# Reshaping a minibinder against a sugar transport subunit

The surface this binder covered was built from short stretches of helix and the loops beside them. It offered exposed methionines and aromatic rings for nonpolar packing, interspersed with serines, glutamines and a few charged side chains. It belonged to the lactose/cellobiose-specific IIB subunit of the phosphotransferase system (PTS) from Olsenella profusa.

Target sequence: MRKVYLFCSAGMSTSMLAQRMQAVADEHEIPVRVDAFSVKQVDDICASDHPDVMLIGPQARFMYDSIHERHPDIPCAVIDQDDYGSLNGDRVLRQAIYLLKHEKQEGRA

Starting binder: SNSFERDREVEELFNRYTDRFNELFDEFFDATDGMDEDEAEEVYERYDERFDEFFAELMQNEELREFLMSS

Computed backbone of the complex, before any changes:
């Protein structure tokens, strides 16, 4: 079970996006768990429960560089603003899967 | 007054909410331009409350909520 963690707001919009992503994953029998957290929790979550991929909400993109520097071993990207605003669970899940697959390819270079 | 008119009205309402959502993002990005991370985080916390209030209002509309869950 791969861990796809969203970090942005602890509010309803980020939780709703995670729920829609999980629904898409379940429908296609994709073995991922999608959870949402406050961007303030990144270090604590990484220390206690190592995610396989981190997706940063567009409103928290100002923290991307520092998060990546502190956790360079975890694939990380910023969620596209339009996908976030429309709660497009399918496209955001596809982004997460892309990151998971390209993590495996880094060891081949 | 029929179900087709109701569905169109709900979709138009969702589109208006999506536009307002993107305007709030643009406002936030403009407000934080040039700030360091600590300064931007304080502004982020204020905008986080506005996003929460926005979504709370949106989710009080049962038809819109069902539209979101079905798409």
């Amino acid at each position: 079970m791969r861990k796809v963690y969203l970090f942005c707001s602890a509010g309803m919009s980020t939780s709703m996006l995670a729920q829609r992503m999980q629904a898409v994953a379940d429908e296609h029998e994709i073995p991922v768990r999608v959870d949402a957290f406050s961007v303030k929790q990144v270090d604590d979550i990484c220390a206690s429960d190592h995610p396989d991929v981190m997706l940063i909400g567009p409103q928290a993109r100002f923290m991307y560089d520092s998060i990546h520097e502190r956790h360079p071993d975890i694939p990380c990207a910023v969620i596209d603003q339009d996908d976030y605003g429309s709660l497009n669970g399918d496209r955001v899940l596809r982004q997460a899967i892309y990151l998971l697959k390209h993590e495996k390819q880094e060891g081949r270079a | 007054s029929n179900s087709f008119e109701r569905d169109r009205e709900v979709e138009e309402l969702f589109n208006r909410y999506t536009d307002r959502f993107n305007e709030l993002f643009d406002e936030f990005f403009d407000a934080t331009d040039g700030m360091d991370e600590d300064e931007a985080e304080e502004v982020y916390e204020r905008y986080d409350e506005r996003f929460d209030e926005f979504f709370a209002e949106l989710m009080q509309n049962e038809e819109l909520r069902e539209f979101l869950m079905s798409s």

The starting design was a helical minibinder of 71 residues that met the target mainly through its first two helices. A script chose mutations in the binder, and each variant was built on the current lead, the best design so far, and compared with it. Nothing was measured in an experiment: all structures and binding effects here were computational predictions.

## Histidine in place of Phe29, tyrosine in place of Phe55

The binder's Phe29, in helix 1, rested against the target's Pro58 and Arg61, while Phe55, in helix 2, lay on the target's Met12 and Ser13. Predicted binding was unchanged, and the starting design remained the lead. Histidine only grazed its two partners, whereas tyrosine kept both and added the target's Met16. A small loss and a small gain may have cancelled.

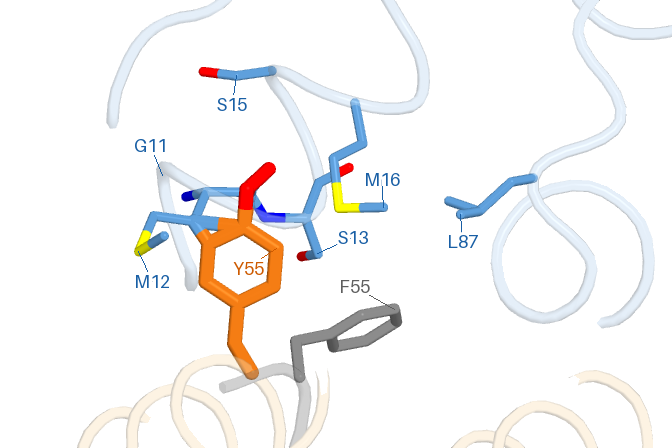
Tyrosine (orange) in place of Phe55 (gray), with target residues including Met12, Ser13 and Met16 in blue. In every panel, a dashed line is a polar contact in that particular model; the text goes by what most predictions agree on, which may be fewer bonds.

## Valine in place of Phe21, methionine in place of Phe29

Both rings sat in helix 1, Phe21 covering the target's Tyr84 and Gly85, and Phe29 its Pro58 and Arg61. The variant ranked about level and was set aside. Valine just brushed the target's Gly85 and methionine its Arg61, suggesting that neither ring was indispensable.

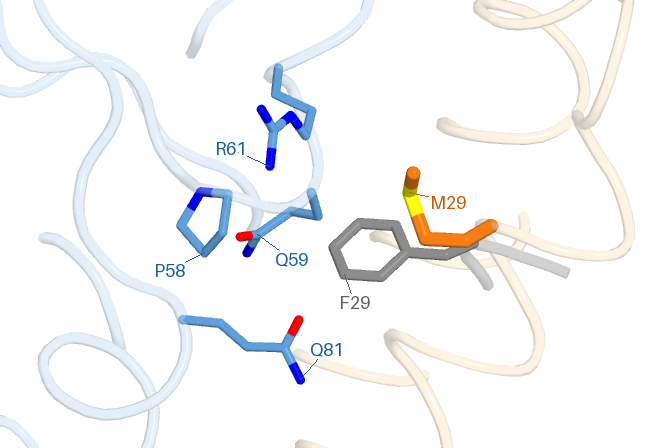
Methionine in place of Phe29, near the target's Pro58 and Arg61.

## Proline in place of Phe21, arginine in place of Glu37

Phe21 lay on the target's Tyr84 and Gly85. Glu37, in helix 2, leaned on the target's Phe62 and Met63 and hydrogen-bonded to its Ser66. Predicted binding was reduced, with no reliable placement of the binder, and the lead stood. Proline lacks the backbone hydrogen a helix needs, and arginine reversed a charge, so either could have been responsible.

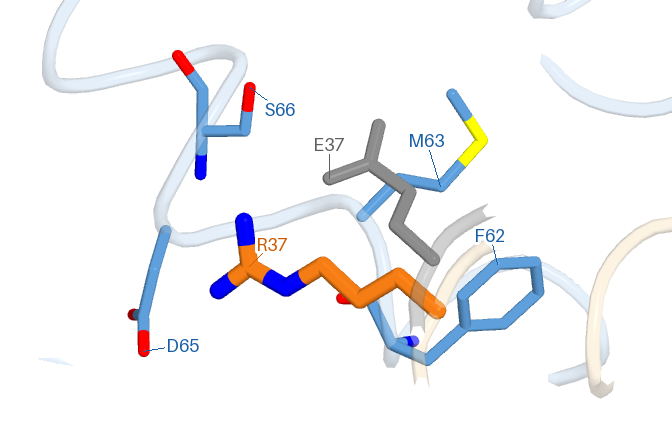
Arginine in place of Glu37, near the target's Phe62, Met63, Asp65 and Ser66.

## Aspartate in place of Glu45

Glu45, in helix 2, formed a salt bridge with the target's Lys40. This mutation brought a predicted gain and became the current lead. Aspartate kept the bridge, although the binder's terminal Ser71 lost its hydrogen bond to the target's Arg20. The shorter acid may have held the same charge pair with less flexibility, but the contacts alone did not explain the gain.

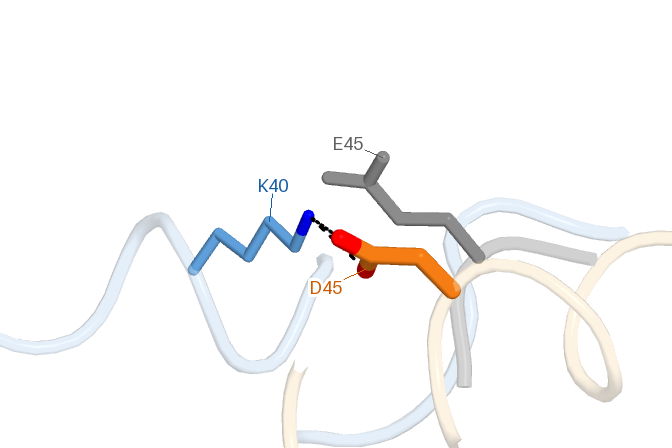
Aspartate in place of Glu45, beside the target's Lys40.

## Serine in place of both Glu37 and Asp52

In helix 2, Glu37 touched the target's Phe62 and bonded to its Ser66, while Asp52 only skimmed the target's Ser9 and Gly11. The variant ranked worse and was dropped. Its position on the target was uncertain. Serine may have been too short to do the glutamate's job, though the two mutations could not be separated.

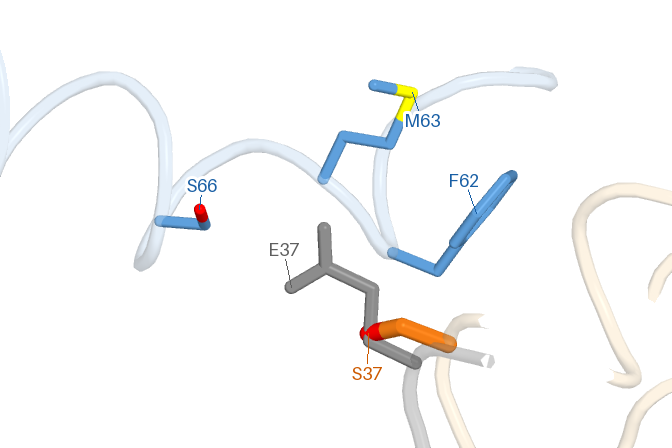
Serine in place of Glu37, near the target's Phe62, Met63 and Ser66.

## Leucine in place of Phe25

Phe25, in helix 1, sat among the target's Pro58, Gln59, Gln81 and Tyr84. Predicted binding improved, making this the current lead. Leucine kept all those partners except Tyr84, and the binder's Phe14 gained packing against the target's Leu87. A smaller nonpolar side chain perhaps let the helix settle more comfortably.

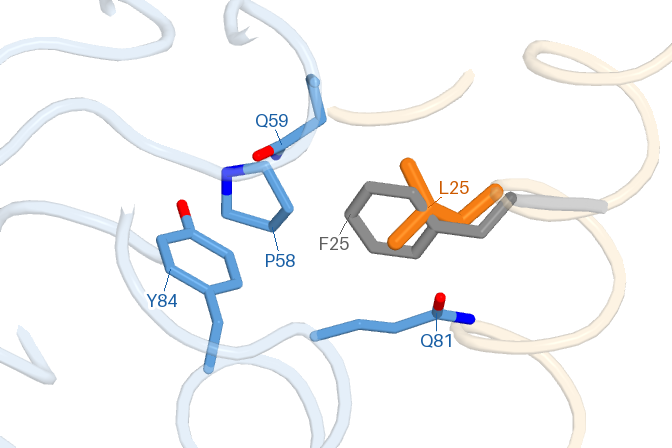
Leucine in place of Phe25, among the target's Pro58, Gln59, Gln81 and Tyr84.

## Asparagine in place of Phe21, methionine in place of Glu37, valine in place of Phe55

Phe21 covered the target's Tyr84 and Gly85, Glu37 engaged its Phe62, Met63 and Ser66, and Phe55 now lay on its Ser13 and Leu87. The predicted loss was large, and no mutation was kept. The complex could not be modelled with confidence. Removing two rings and a hydrogen-bonding acid probably weakened several patches at once.

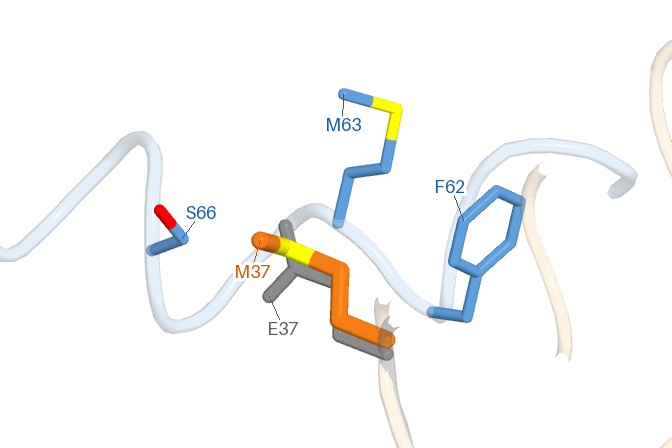
Methionine in place of Glu37, near the target's Phe62, Met63 and Ser66.

## Leucine in place of Phe14, asparagine in place of Asp26, methionine in place of Tyr44

In helix 1, Phe14 touched the target's Ser86 and Leu87, and Asp26 hydrogen-bonded to its Gln81. Tyr44, in helix 2, bonded to the backbone of the target's Cys8 and pressed against its Val39, Gln59 and Phe62. The variant ranked better, and all three mutations entered the lead.

Leucine and asparagine made only faint contact, while methionine nestled against the target's Ser9, Ala60 and Phe62. Elsewhere, the binder's Asn22 and Asp48 gained hydrogen bonds to the target's Gln81 and Ser9, respectively, and the binder's Glu41 met the target's Lys40. Flexible methionine may have fitted more easily than a rigid ring, but the credit belonged to the set.

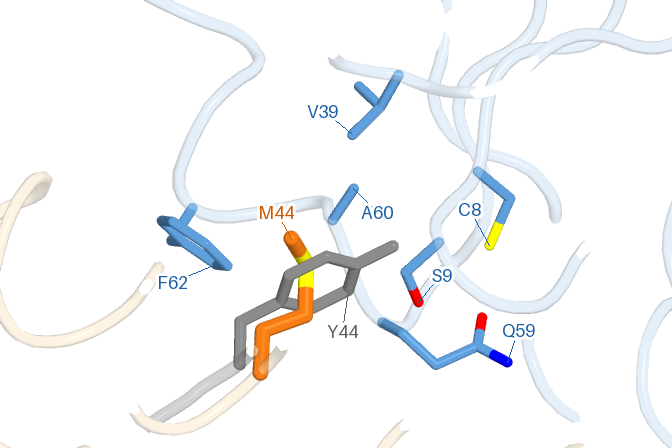
Methionine in place of Tyr44, among the target's Cys8, Ser9, Ala60 and Phe62.

## Glutamine in place of Asn26, tyrosine in place of Met69

Asn26 lightly touched the target's Gln81, and Met69, in helix 3, its Gln19. Predicted binding was unchanged, so the lead stayed. Glutamine found no lasting partner, while tyrosine bonded to the backbone of the target's Met16 and lay against its Arg20. These new contacts brought no net benefit to the pair.

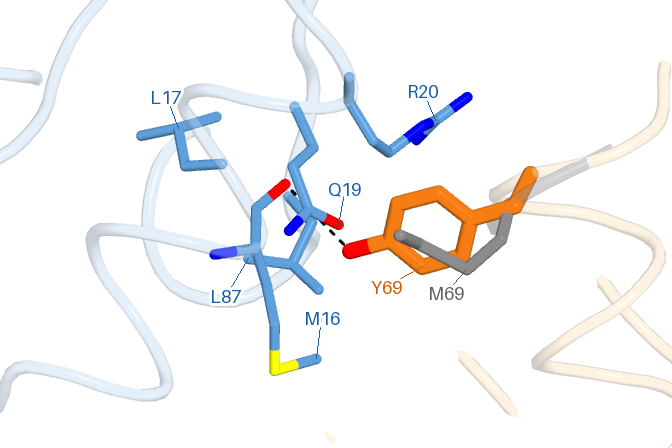
Tyrosine in place of Met69, near the target's Met16, Gln19 and Arg20.

## Valine in place of Phe21, leucine in place of Phe28

In helix 1, Phe21 rested on the target's Tyr84 and Gly85, and Phe28 on its Gln59 and Phe62. A predicted gain made this variant the current lead.

Valine kept both partners, and leucine kept the target's Gln59. The binder's Tyr17 reached the target's Leu87 as Phe55 left it, while the binder's Thr18 and Asn26 hydrogen-bonded to the target's Gly85 backbone and Gln81, respectively. Less bulk may have let helix 1 approach more closely. Valine had earlier been part of a neutral pair, so its companion or the altered background probably mattered.

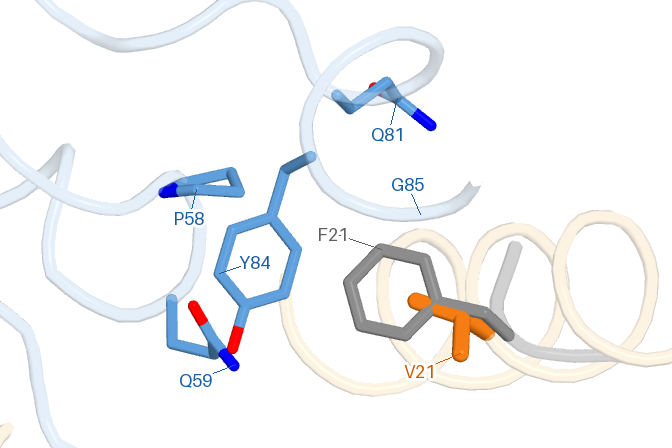
Valine in place of Phe21, facing the target's Tyr84 and Gly85.

## Proline in place of Leu28, tyrosine in place of Phe29, arginine in place of Leu68

Leu28 touched the target's Gln59, and Phe29 its Pro58 and Arg61. Leu68, in helix 3, lay against the target's Met16, Arg20 and Leu87. The variant ranked far worse and was discarded, yielding no trustworthy arrangement of the complex. Proline may have distorted helix 1, and arginine would have put a positive charge near the target's Arg20.

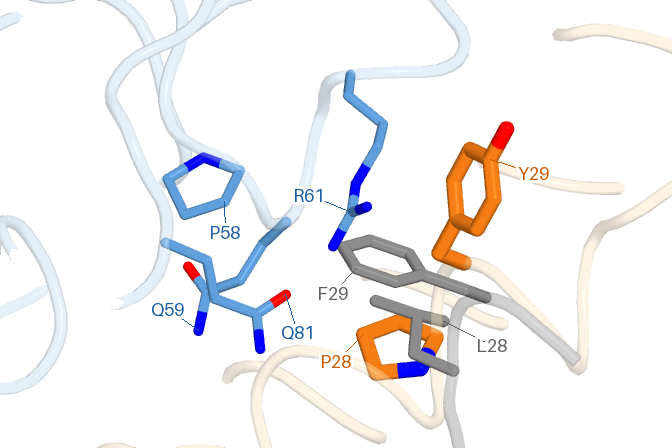
Proline in place of Leu28 and tyrosine in place of Phe29, near the target's Pro58, Gln59 and Arg61.

## Glutamate in place of Asp45

Asp45 was paired with the target's Lys40, and this mutation restored the original residue. Predicted binding was reduced, so aspartate stayed. The salt bridge survived and the binder's Phe55 regained the target's Leu87. However, the binder's Tyr17, Thr18 and Glu41 lost their contacts with the target's Leu87, Gly85 backbone and Lys40, respectively. The acid's length apparently influenced how the whole binder sat.

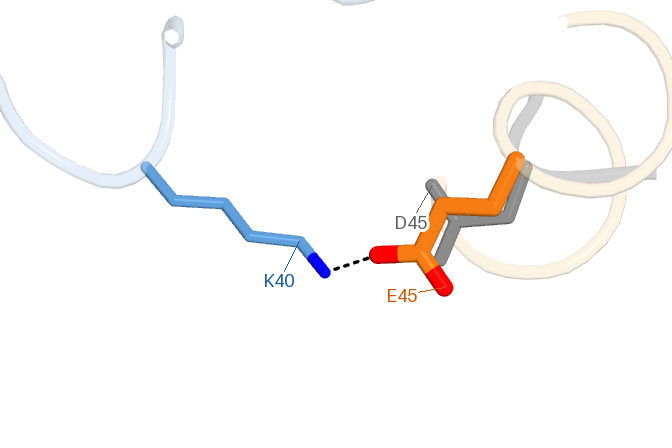
Glutamate in place of Asp45, beside the target's Lys40.

## Leucine in place of Val10, valine in place of Asn22

In helix 1, Val10 had no stable contact with the target, while Asn22 hydrogen-bonded to the target's Gln81 and Asp82. The variant ranked better and took over as the lead. Leucine also stayed clear of the target, and valine packed against the target's Gln81. The binder's Asp52 and Met69 picked up the target's Met12 and Met16, respectively. Exposed hydrogen bonds compete with water and may have been worth little, though leucine could also have helped by stabilizing the helix.

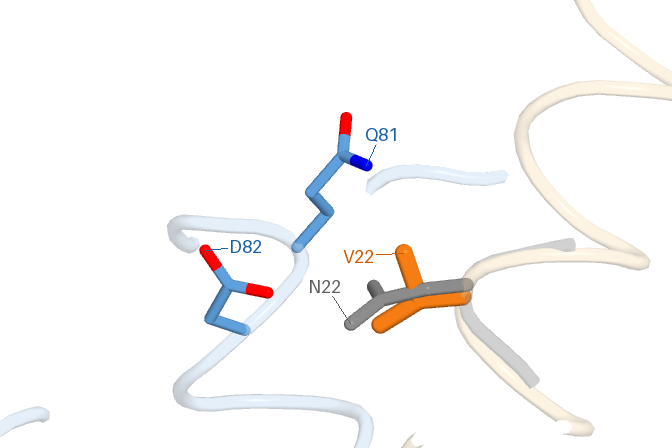
Valine in place of Asn22, near the target's Gln81 and Asp82.

## Tyrosine in place of Leu14, lysine in place of Thr18

Leu14 grazed the target's Ser86. Thr18, a turn further along helix 1, sat against the target's Gly85 and Ser86 and bonded to the Gly85 backbone. Predicted binding was greatly reduced, and the lead held. Tyrosine gained a bond to the target's Ser86 backbone, but lysine kept only threonine's packing, and the binder's Val22 left the target's Gln81. The larger side chains may have pushed the helix outward.

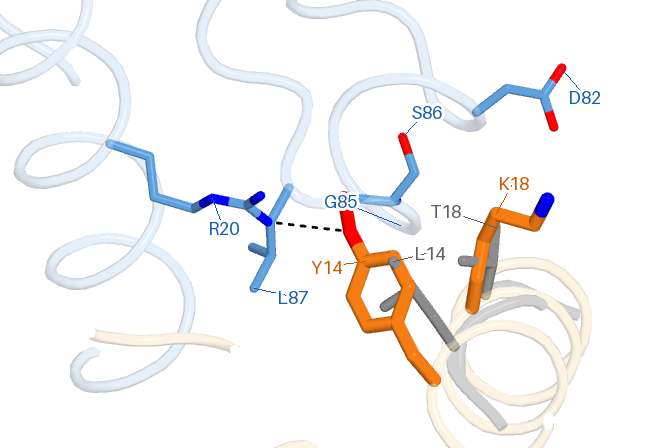
Tyrosine in place of Leu14 and lysine in place of Thr18, near the target's Gly85, Ser86 and Leu87.

## Methionine in place of Glu41, asparagine in place of Ser71

Glu41, in helix 2, lay against the target's Lys40 and Phe62 and formed a salt bridge with the lysine. Ser71, at the chain's end, brushed the target's Ala23. The result was a predicted loss, and neither mutation was retained. Methionine extended its packing to the target's Met63, and asparagine's backbone bonded to the target's Arg20, but these probably did not make up for the missing salt bridge.

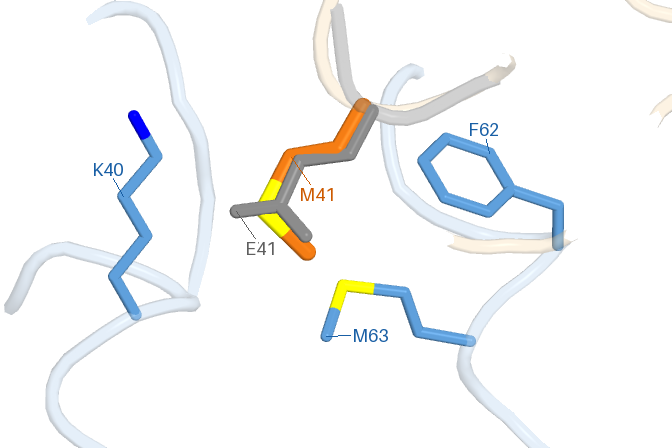
Methionine in place of Glu41, near the target's Lys40, Phe62 and Met63.

## Serine in place of Met59

Met59, in helix 2, rested on the target's Met16. This variant ranked worse and was left behind. Serine still touched that methionine, but a small polar group presumably covered it less well. The binder's Phe55 and Met69 gained the target's Tyr84 and Arg20, respectively, while contacts from the binder's Thr18, Asp52 and Met69 to the target's Gly85 backbone, Met12 and Met16 were lost.

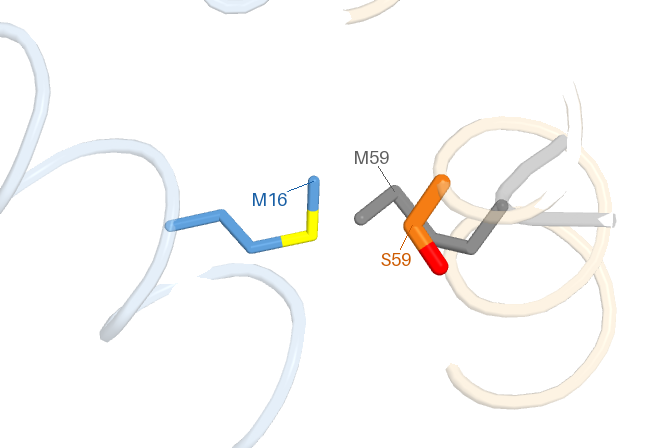
Serine in place of Met59, beside the target's Met16.

## Glutamine in place of Tyr17, leucine in place of Phe51

Tyr17, in helix 1, covered the target's Leu87, and Phe51, in helix 2, its Ala10 and Gln59. A large predicted loss left the lead in place. Glutamine made no steady contact, and leucine only skimmed the target's Gln59 and Tyr84. Despite some new packing elsewhere, the binder's Thr18 lost its bond to the target's Gly85, and the binder's Phe55 left the target's Met12. One or both rings probably supplied reach that the replacements lacked.

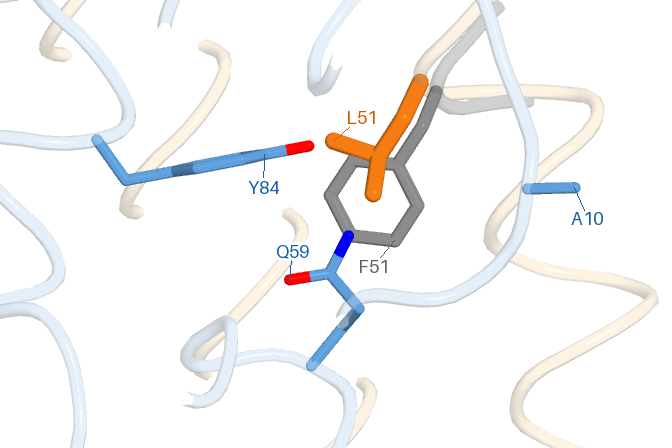
Leucine in place of Phe51, near the target's Ala10, Gln59 and Tyr84.

## What this target wants from a binder

The best design was the variant that introduced Leu10 and Val22, and it also carried Leu14, Val21, Leu25, Asn26, Leu28, Met44 and Asp45. It ranked far better than the starting design, with a confidently predicted interface.

Final binder: SNSFERDRELEELLNRYTDRVVELLNELFDATDGMDEDEAEEVMDRYDERFDEFFAELMQNEELREFLMSS

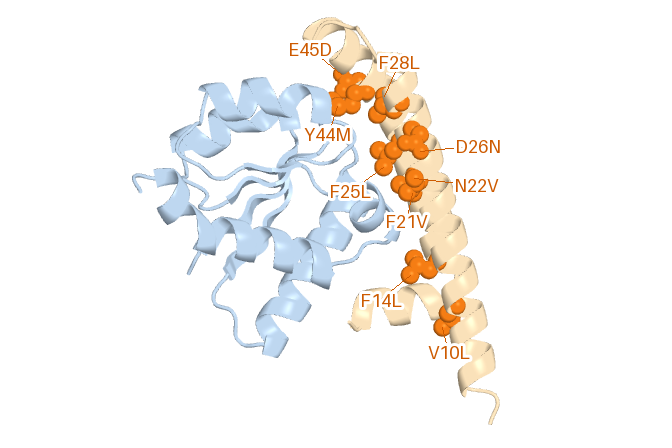
The final complex, with the target in pale blue, the binder in pale orange and the mutated side chains as orange spheres.

Along helix 1, the predictions favored compact nonpolar side chains at binder positions 21, 22, 25 and 28, facing the target's Pro58, Gln59, Gln81, Tyr84 and Gly85. Only Leu25 among these was tested alone. The binder's Thr18 and Asn26 supplied hydrogen bonds to the target's Gly85 backbone and Gln81.

Along helix 2, they favored acids facing the target's Lys40: glutamate at binder position 41 and, in two direct comparisons, aspartate at 45. The binder's Glu37 and Asp48 bonded to the target's Ser66 and Ser9, with Met44 packed between them against the target's Phe62. The binder's Phe55 and Met59 covered the target's methionine patch, and Leu68 added contact with the target's Arg20.

The predictions argued against serine at binder position 59. On less direct evidence from combined mutations, they also disfavored proline in helix 1, replacing Glu37, enlarging positions 14 and 18 together, and removing the rings of both Tyr17 and Phe51.